Scientist: A lone tryptophan sits among arginines, tyrosines and valines at this site on a winged helix-turn-helix domain-containing protein from Micrococcales.

The target's sequence is MPEDTTLHVGRCVLDPVARELTCDGEPVQLSPRELQLAHLLMSHADRVVTRREALEAVWGSAARENVLDVYIRYLRARLGADAIATARGIGYRFLG

The starting minibinder's sequence is SKKEREALLSMLDDFMEMLAYPIGEDQIKFHKDIAKEVAKMPKLKKKGLEMLDAIEKDLDEEEPDAEVIKKKVKELRKFLQ

Co-folded model of the target and the binder:
């Protein structure tokens, strides 16, 4: 009956309604901005999300070039170094 | 303008989140980005840059105190609102 909006990518499962992320069955605590970025990347895990797309979607008018790279490092620290792949010169892809 | 001020406030919110992580190059570089944006705002830049200079000194401490820095960032945010 309720629609299943959870995202399953690799080891990670995100429930965007509950704002809950688990990886390998373990809860991962994310800040609101980290969650927005994870949600975006997991929603498009079938392709590389470009730097421009990520910056506009998560930061909008507040976007600054280096903030994305900082938050990617934060996500990798919480999820594992291999959870997010860099496509050099293009953007990032969530692998889980 | 109102848009520029809102963007700056959002940058300060990101900076506050970064202070939950070990203080180092990320926070130092982001502080410089904030200072550049404040410098573009003639009405606010004199006091805003003074407050940012105080934050820079705290970031440059051998063992920076995140709670001291957070307090100053909150004061700067209020000034810029």
């Amino acid at each position: 009956m309720p629609e299943d909006t959870t995202l399953h990518v690799g080891r990670c499962v995100l429930d965007p309604v509950a704002r809950e992320l688990t990886c390998d069955g373990e809860p991962v605590q994310l800040s609101p901005r980290e969650l927005q970025l994870a949600h975006l990347l997991m929603s498009h895990a079938d392709r590389v999300v470009t730097r421009r797309e990520a910056l506009e979607a998560v930061w909008g008018s507040a976007a600054r070039e280096n903030v994305l790279d900082v938050y990617i490092r934060y996500l990798r620290a919480r999820l594992g170094a291999d959870a997010i792949a860099t496509a050099r010169g293009i953007g990032y892809r969530f692998l889980g | 303008s109102k848009k520029e001020r809102e963007a700056l406030l959002s940058m300060l919110d990101d900076f506050m989140e970064m202070l939950a992580y070990p203080i180092g190059e990320d926070q130092i570089k982001f502080h410089k980005d904030i200072a550049k944006e404040v410098a573009k705002m003639p009405k606010l830049k004199k006091k805003g840059l003074e407050m940012l200079d105080a934050i820079e000194k705290d970031l440059d401490e051998e063992e920076p105190d995140a709670e001291v820095i957070k307090k100053k960032v909150k004061e700067l945010r209020k000034f810029l609102q």

How do they meet?

Colleague: Every structure and binding effect here is computed, not measured. On the binder's first helix, Asp14 hydrogen-bonds to that tryptophan, the target's Trp59, and to Tyr71, and forms a salt bridge with Arg33. A binder loop and the second helix complete the interface.

Scientist: In the first trial, would changing the binder's Lys29 to Leu make it better?

Colleague: Probably not; predicted binding is worse. Lys29, on the second helix, only grazes the target's Asn66, yet with leucine no reliable binding position emerges. So faint a contact doesn't explain the loss.

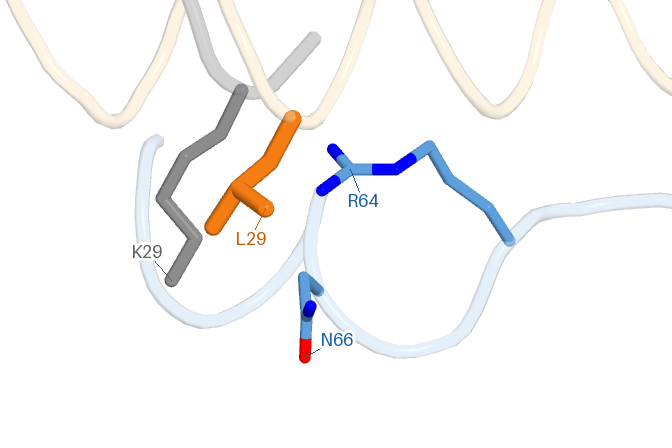
Lys29 to Leu near the target's Arg64 and Asn66, with the old side chain gray, the new one orange and target residues blue. Here and below, any dashes link polar atoms that lie close in one sampled model; only those that persist from model to model count as bonds in the text.

Scientist: Suppose its neighbor Phe30 changes to Tyr. Would the binder become poorer?

Colleague: No, it should be about as good as before. Either ring rests against the target's Val67, although the binder's Asp14 loses its hydrogen bond to Tyr71. We keep the starting design.

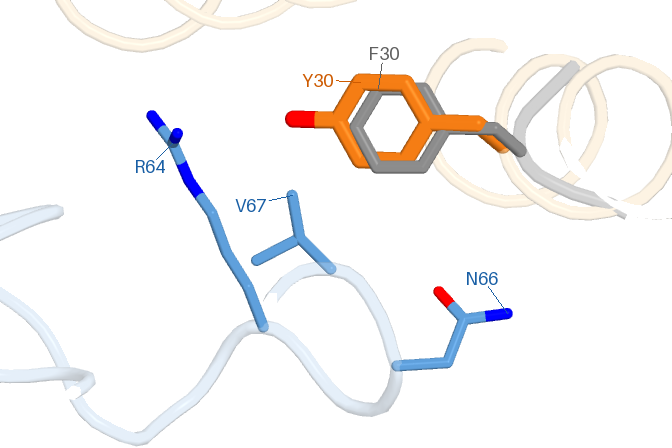
Phe30 to Tyr, with the target's Arg64, Asn66 and Val67.

Scientist: Would it bind better or worse after changing Met11 to Leu?

Colleague: Worse, by prediction. Met11, on the first helix, lies against the target's Arg64, whereas the leucine variant has no dependable placement. A shorter, branched side chain may fit poorly along the arginine.

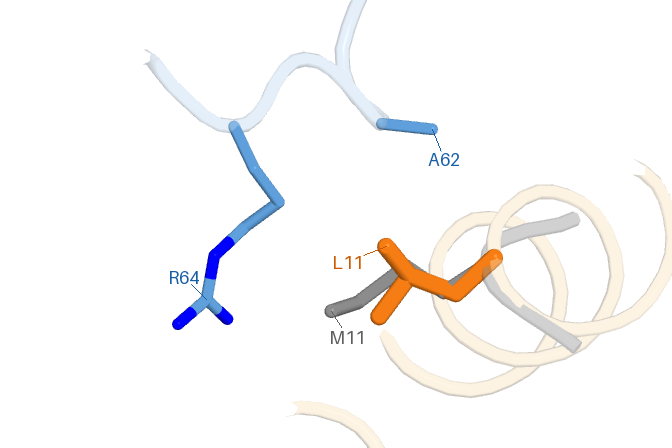
Met11 to Leu, with the target's Ala62 and Arg64.

Scientist: Would Tyr21 to Lys, in the binder's loop, make it better?

Colleague: Probably not; the prediction looks worse. Tyr21 hydrogen-bonds to the target's Glu34 and Arg78 and leans on Tyr74. With lysine, the binding position is uncertain. It could pair with a glutamate, but lacks the ring and may repel Arg78.

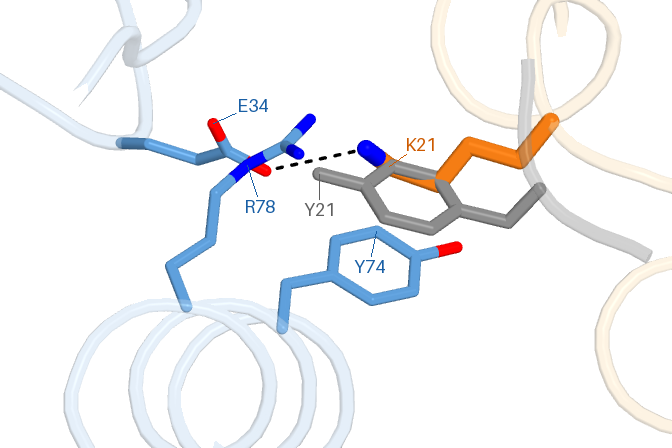
Tyr21 to Lys, with the target's Glu34, Tyr74 and Arg78.

Scientist: Suppose Phe30 changes to Leu. Would the binder become poorer?

Colleague: No, it is predicted to be far better, and this becomes the current lead. Surprisingly, leucine gives up the ring's contact with Val67 and touches nothing steadily. Elsewhere, the binder's Asp14 gains packing against the target's Tyr71, and Glu17 against Arg33, while Ala7 loosens from Ala62. Perhaps removing the ring lets the first helix seat better.

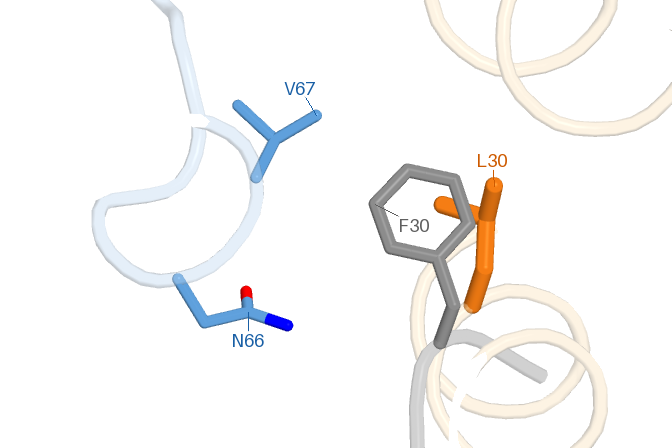
Phe30 to Leu, with the target's Asn66 and Val67.

Scientist: Would the current lead bind better or worse after Asp33 to Phe?

Colleague: Far worse, the prediction says. Asp33, on the second helix, just brushes the target's Arg64 and Asn66, and phenylalanine leaves the complex poorly defined. Those light contacts explain little, though a bulky ring may suit this polar spot less than a small acid.

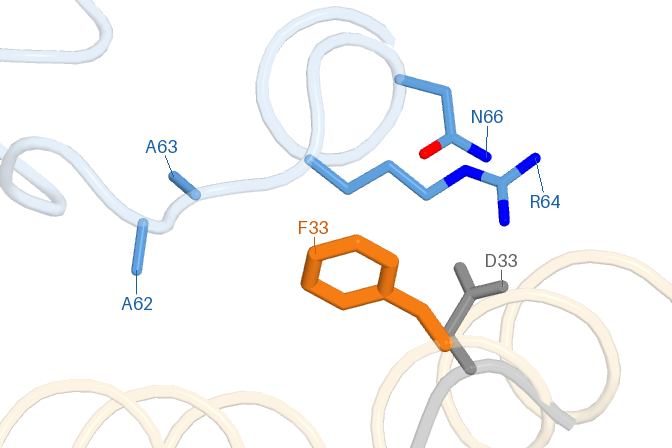
Asp33 to Phe, with the target's Ala62, Ala63, Arg64 and Asn66.

Scientist: Would Tyr21 to Ile make the binder better?

Colleague: Probably not; predicted binding is far worse, with no trustworthy placement. Isoleucine is hydrophobic but cannot hydrogen-bond to the target's Glu34 and Arg78. Together with lysine, it suggests the position needs both a ring against Tyr74 and a polar tip.

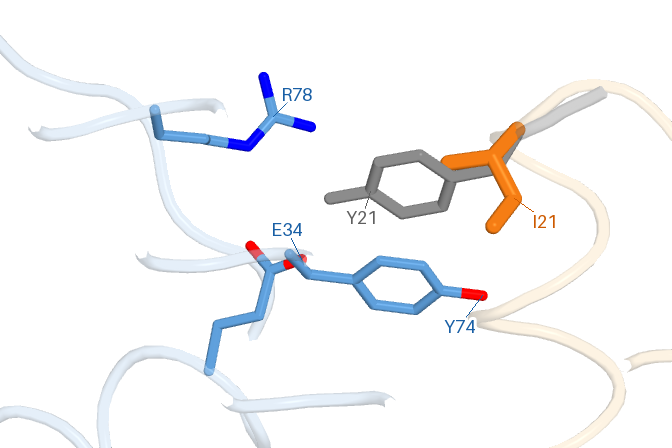
Tyr21 to Ile, laid onto the earlier design's pose, with the target's Glu34, Tyr74 and Arg78.

Scientist: Suppose Met18 changes to Glu. Would the binder become poorer?

Colleague: Yes, much poorer by prediction. Met18, on the first helix, nestles against the target's Val70 and Tyr74, while the glutamate variant finds no convincing position. Burying a charge on that hydrophobic patch is probably costly.

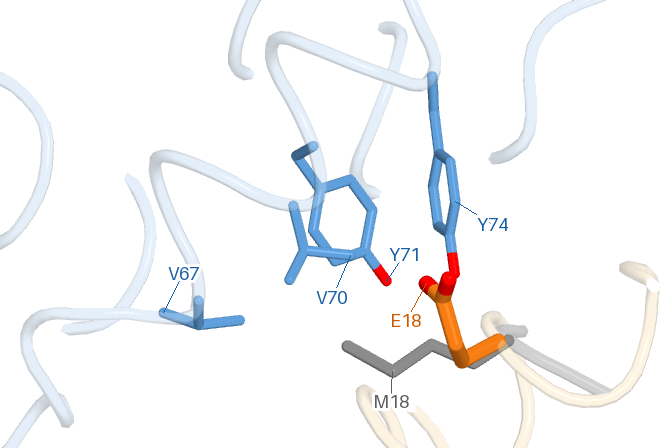
Met18 to Glu, laid onto the earlier design's pose, with the target's Val67, Val70, Tyr71 and Tyr74.

Scientist: Would it bind better or worse after Ala7 to Tyr?

Colleague: Better, as modelled, so Tyr7 joins Leu30 in the current lead. Alanine, early in the first helix, hardly reaches the target's Ala62, but tyrosine lies against Arg64. Aromatic rings pair well with arginine's flat, charged end, which may explain the gain.

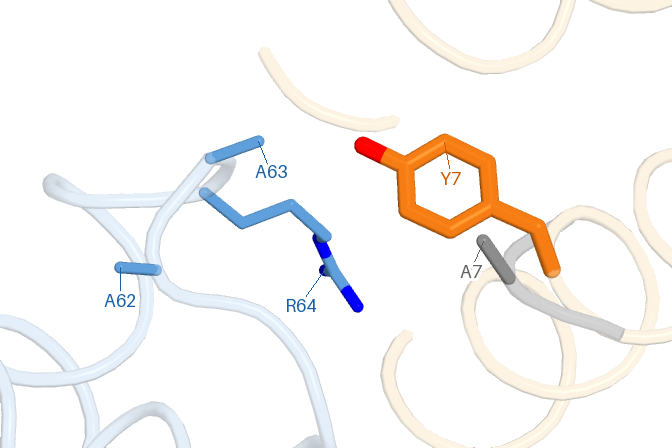
Ala7 to Tyr, with the target's Ala62, Ala63 and Arg64.

Scientist: Would Met11 to Gln make the binder better?

Colleague: Probably not; the computed result is far worse. Glutamine still rests against the target's Arg64, though the binder's Lys29 loses contact with Asn66. The contacts hardly explain so large a drop. Taken with leucine, it suggests a need for a side chain both unbranched and nonpolar.

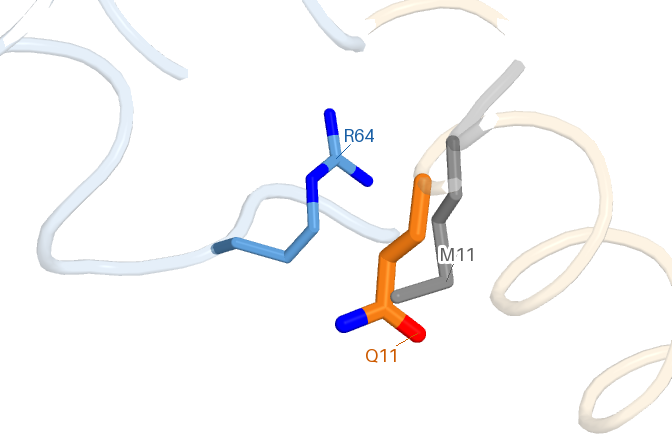
Met11 to Gln, with the target's Arg64.

Scientist: Suppose Met18 changes to Ile. Would the binder become poorer?

Colleague: Yes, it is expected to be far poorer. Methionine's fit against the target's Val70 and Tyr74 gives way to an uncertain placement. Isoleucine is also nonpolar, so its shorter, branched shape may be the problem.

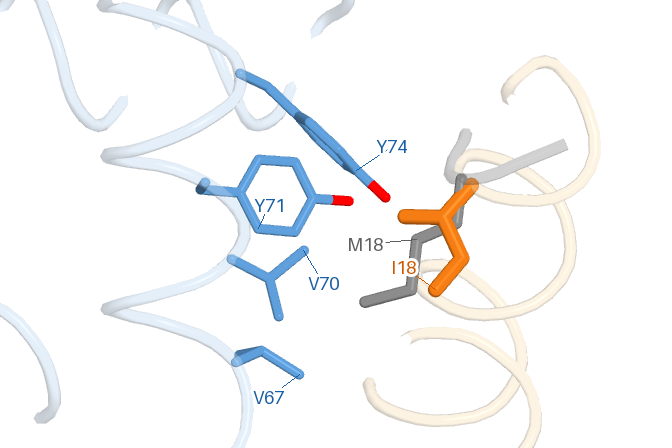
Met18 to Ile, with the target's Val67, Val70, Tyr71 and Tyr74.

Scientist: Would it bind better or worse after Met18 to Asn?

Colleague: Far worse, again by prediction and without a settled position. Asparagine is short and polar, an unlikely match for Val70 and Tyr74. The substitutions here together suggest that methionine's flexible reach and nonpolar character both matter.

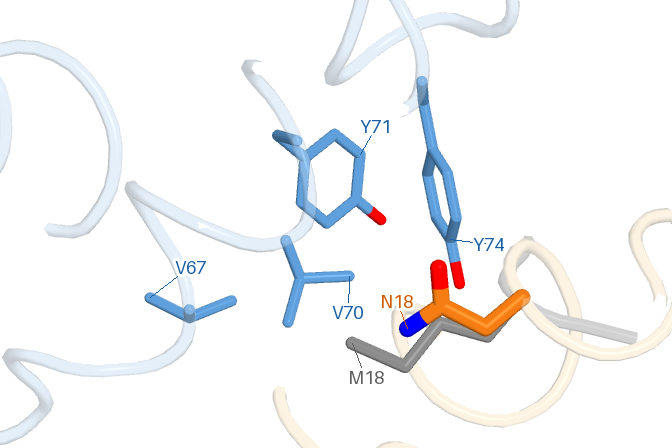
Met18 to Asn, laid onto the earlier design's pose, with the target's Val67, Val70, Tyr71 and Tyr74.

Scientist: Would Ser10 to Tyr make the binder better?

Colleague: Probably not; the model makes it far worse. Ser10, on the first helix, hydrogen-bonds to the target's Arg33. Tyrosine keeps no steady contact, the binder shifts, and its Lys29 leaves Asn66. The ring may be too large for the original arrangement.

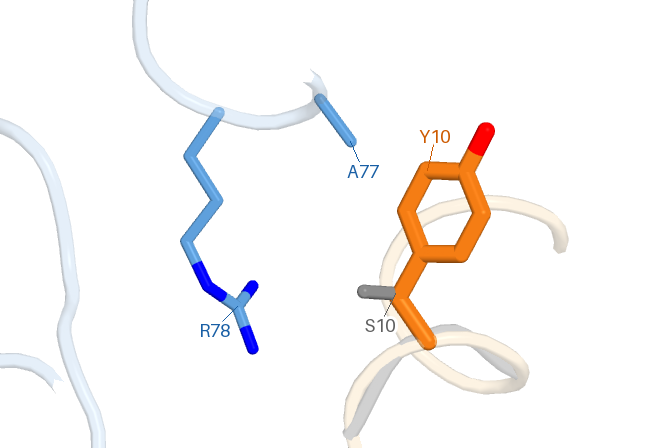
Ser10 to Tyr, with the old binder laid onto the new pose and the target's Ala77 and Arg78 drawn.

Scientist: Suppose Tyr7 changes to Phe. Would the binder become poorer?

Colleague: Yes, a poorer one is predicted. Phenylalanine keeps the contact with the target's Arg64 and adds Ala63, while the binder's Lys29 loses Asn66. Tyrosine's hydroxyl seems to help, although no hydrogen bond shows why.

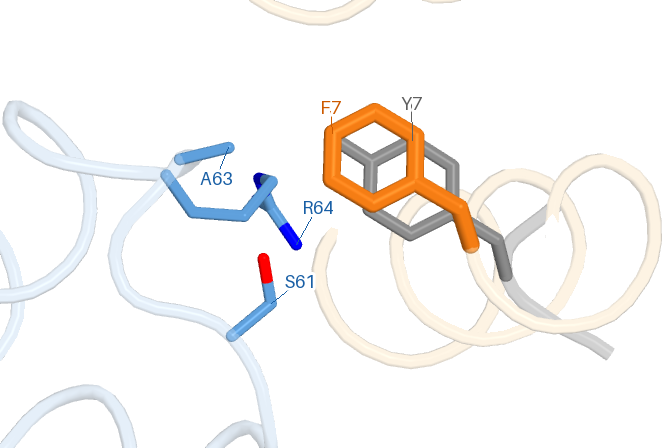
Tyr7 to Phe, with the target's Ser61, Ala63 and Arg64.

Scientist: Would it bind better or worse after Glu17 to Asp?

Colleague: Better, the prediction says, so Asp17 enters the current lead. This shorter acid on the first helix keeps the hydrogen bonds to the target's Ser31 and Tyr71 and the packing against Tyr71. It gives up packing against Ser31 and its contacts with Arg33, including a backbone hydrogen bond.

Elsewhere, the binder's Tyr7 reaches Ala62, Leu30 meets Arg64, and Asp33 replaces Asp14 in a salt bridge with Arg64, while Lys29 leaves Asn66. The gain may come from this wider resettling.

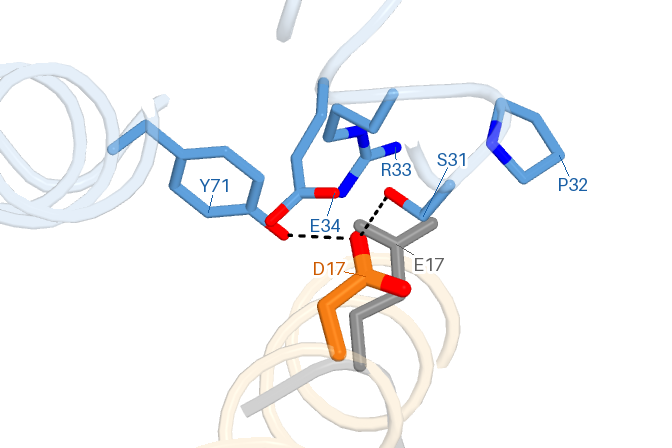
Glu17 to Asp, with the target's Ser31, Pro32, Arg33, Glu34 and Tyr71.

Scientist: Would Ala20 to Asp make the binder better?

Colleague: Probably not; predicted binding looks unchanged. At the end of the first helix, either residue only skims the target's Arg78. No salt bridge appears, so the charge seems to add little, and Ala20 stays.

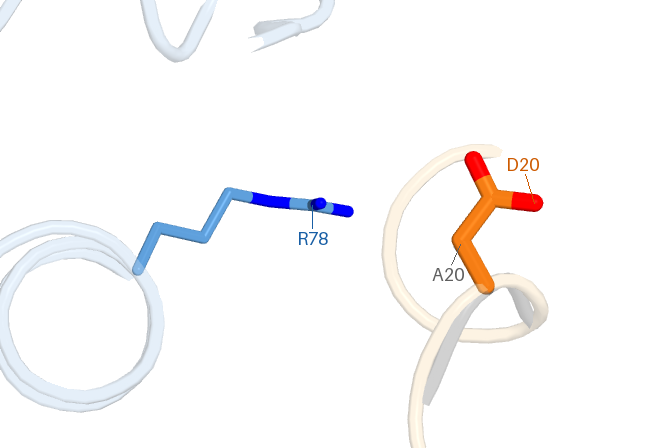
Ala20 to Asp, with the target's Arg78.

Scientist: Which design is best overall?

Colleague: The one carrying Phe30 to Leu, Ala7 to Tyr and Glu17 to Asp. It is predicted to bind far better than the start, with a confidently modelled interface.

Its sequence is SKKEREYLLSMLDDFMDMLAYPIGEDQIKLHKDIAKEVAKMPKLKKKGLEMLDAIEKDLDEEEPDAEVIKKKVKELRKFLQ

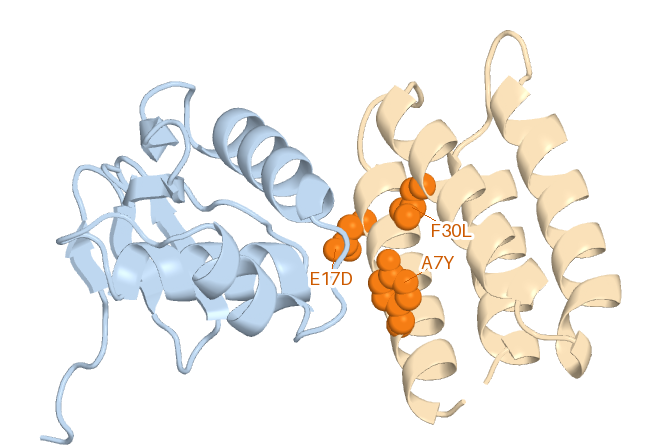
The whole final complex, with the target pale blue, the binder pale orange and side chains that differ from the start as orange spheres.

Scientist: So what does this target want from a binder?

Colleague: The predictions favor small polar side chains facing the target's Ser31, Arg33, Trp59 and Tyr71, supplied by the binder's Ser10, Asp14 and Asp17. They favor flexible, nonpolar Met18 against Val70 and Tyr74, and Tyr21 with its ring on Tyr74 and hydrogen bonds to Glu34 and Arg78. The binder's Asp26 adds a salt bridge to Arg73, although neither it nor Asp14 is varied in these trials.

Around the target's Arg64, the predictions favor the binder's Tyr7, Met11 and Leu30 for packing, and Asp33 for its opposite charge. They argue against branched or polar replacements for either methionine, against losing either tyrosine, and against leucine at binder position 29. Aromatic rings, welcome at 7 and 21, are best avoided at 10, 30 and 33.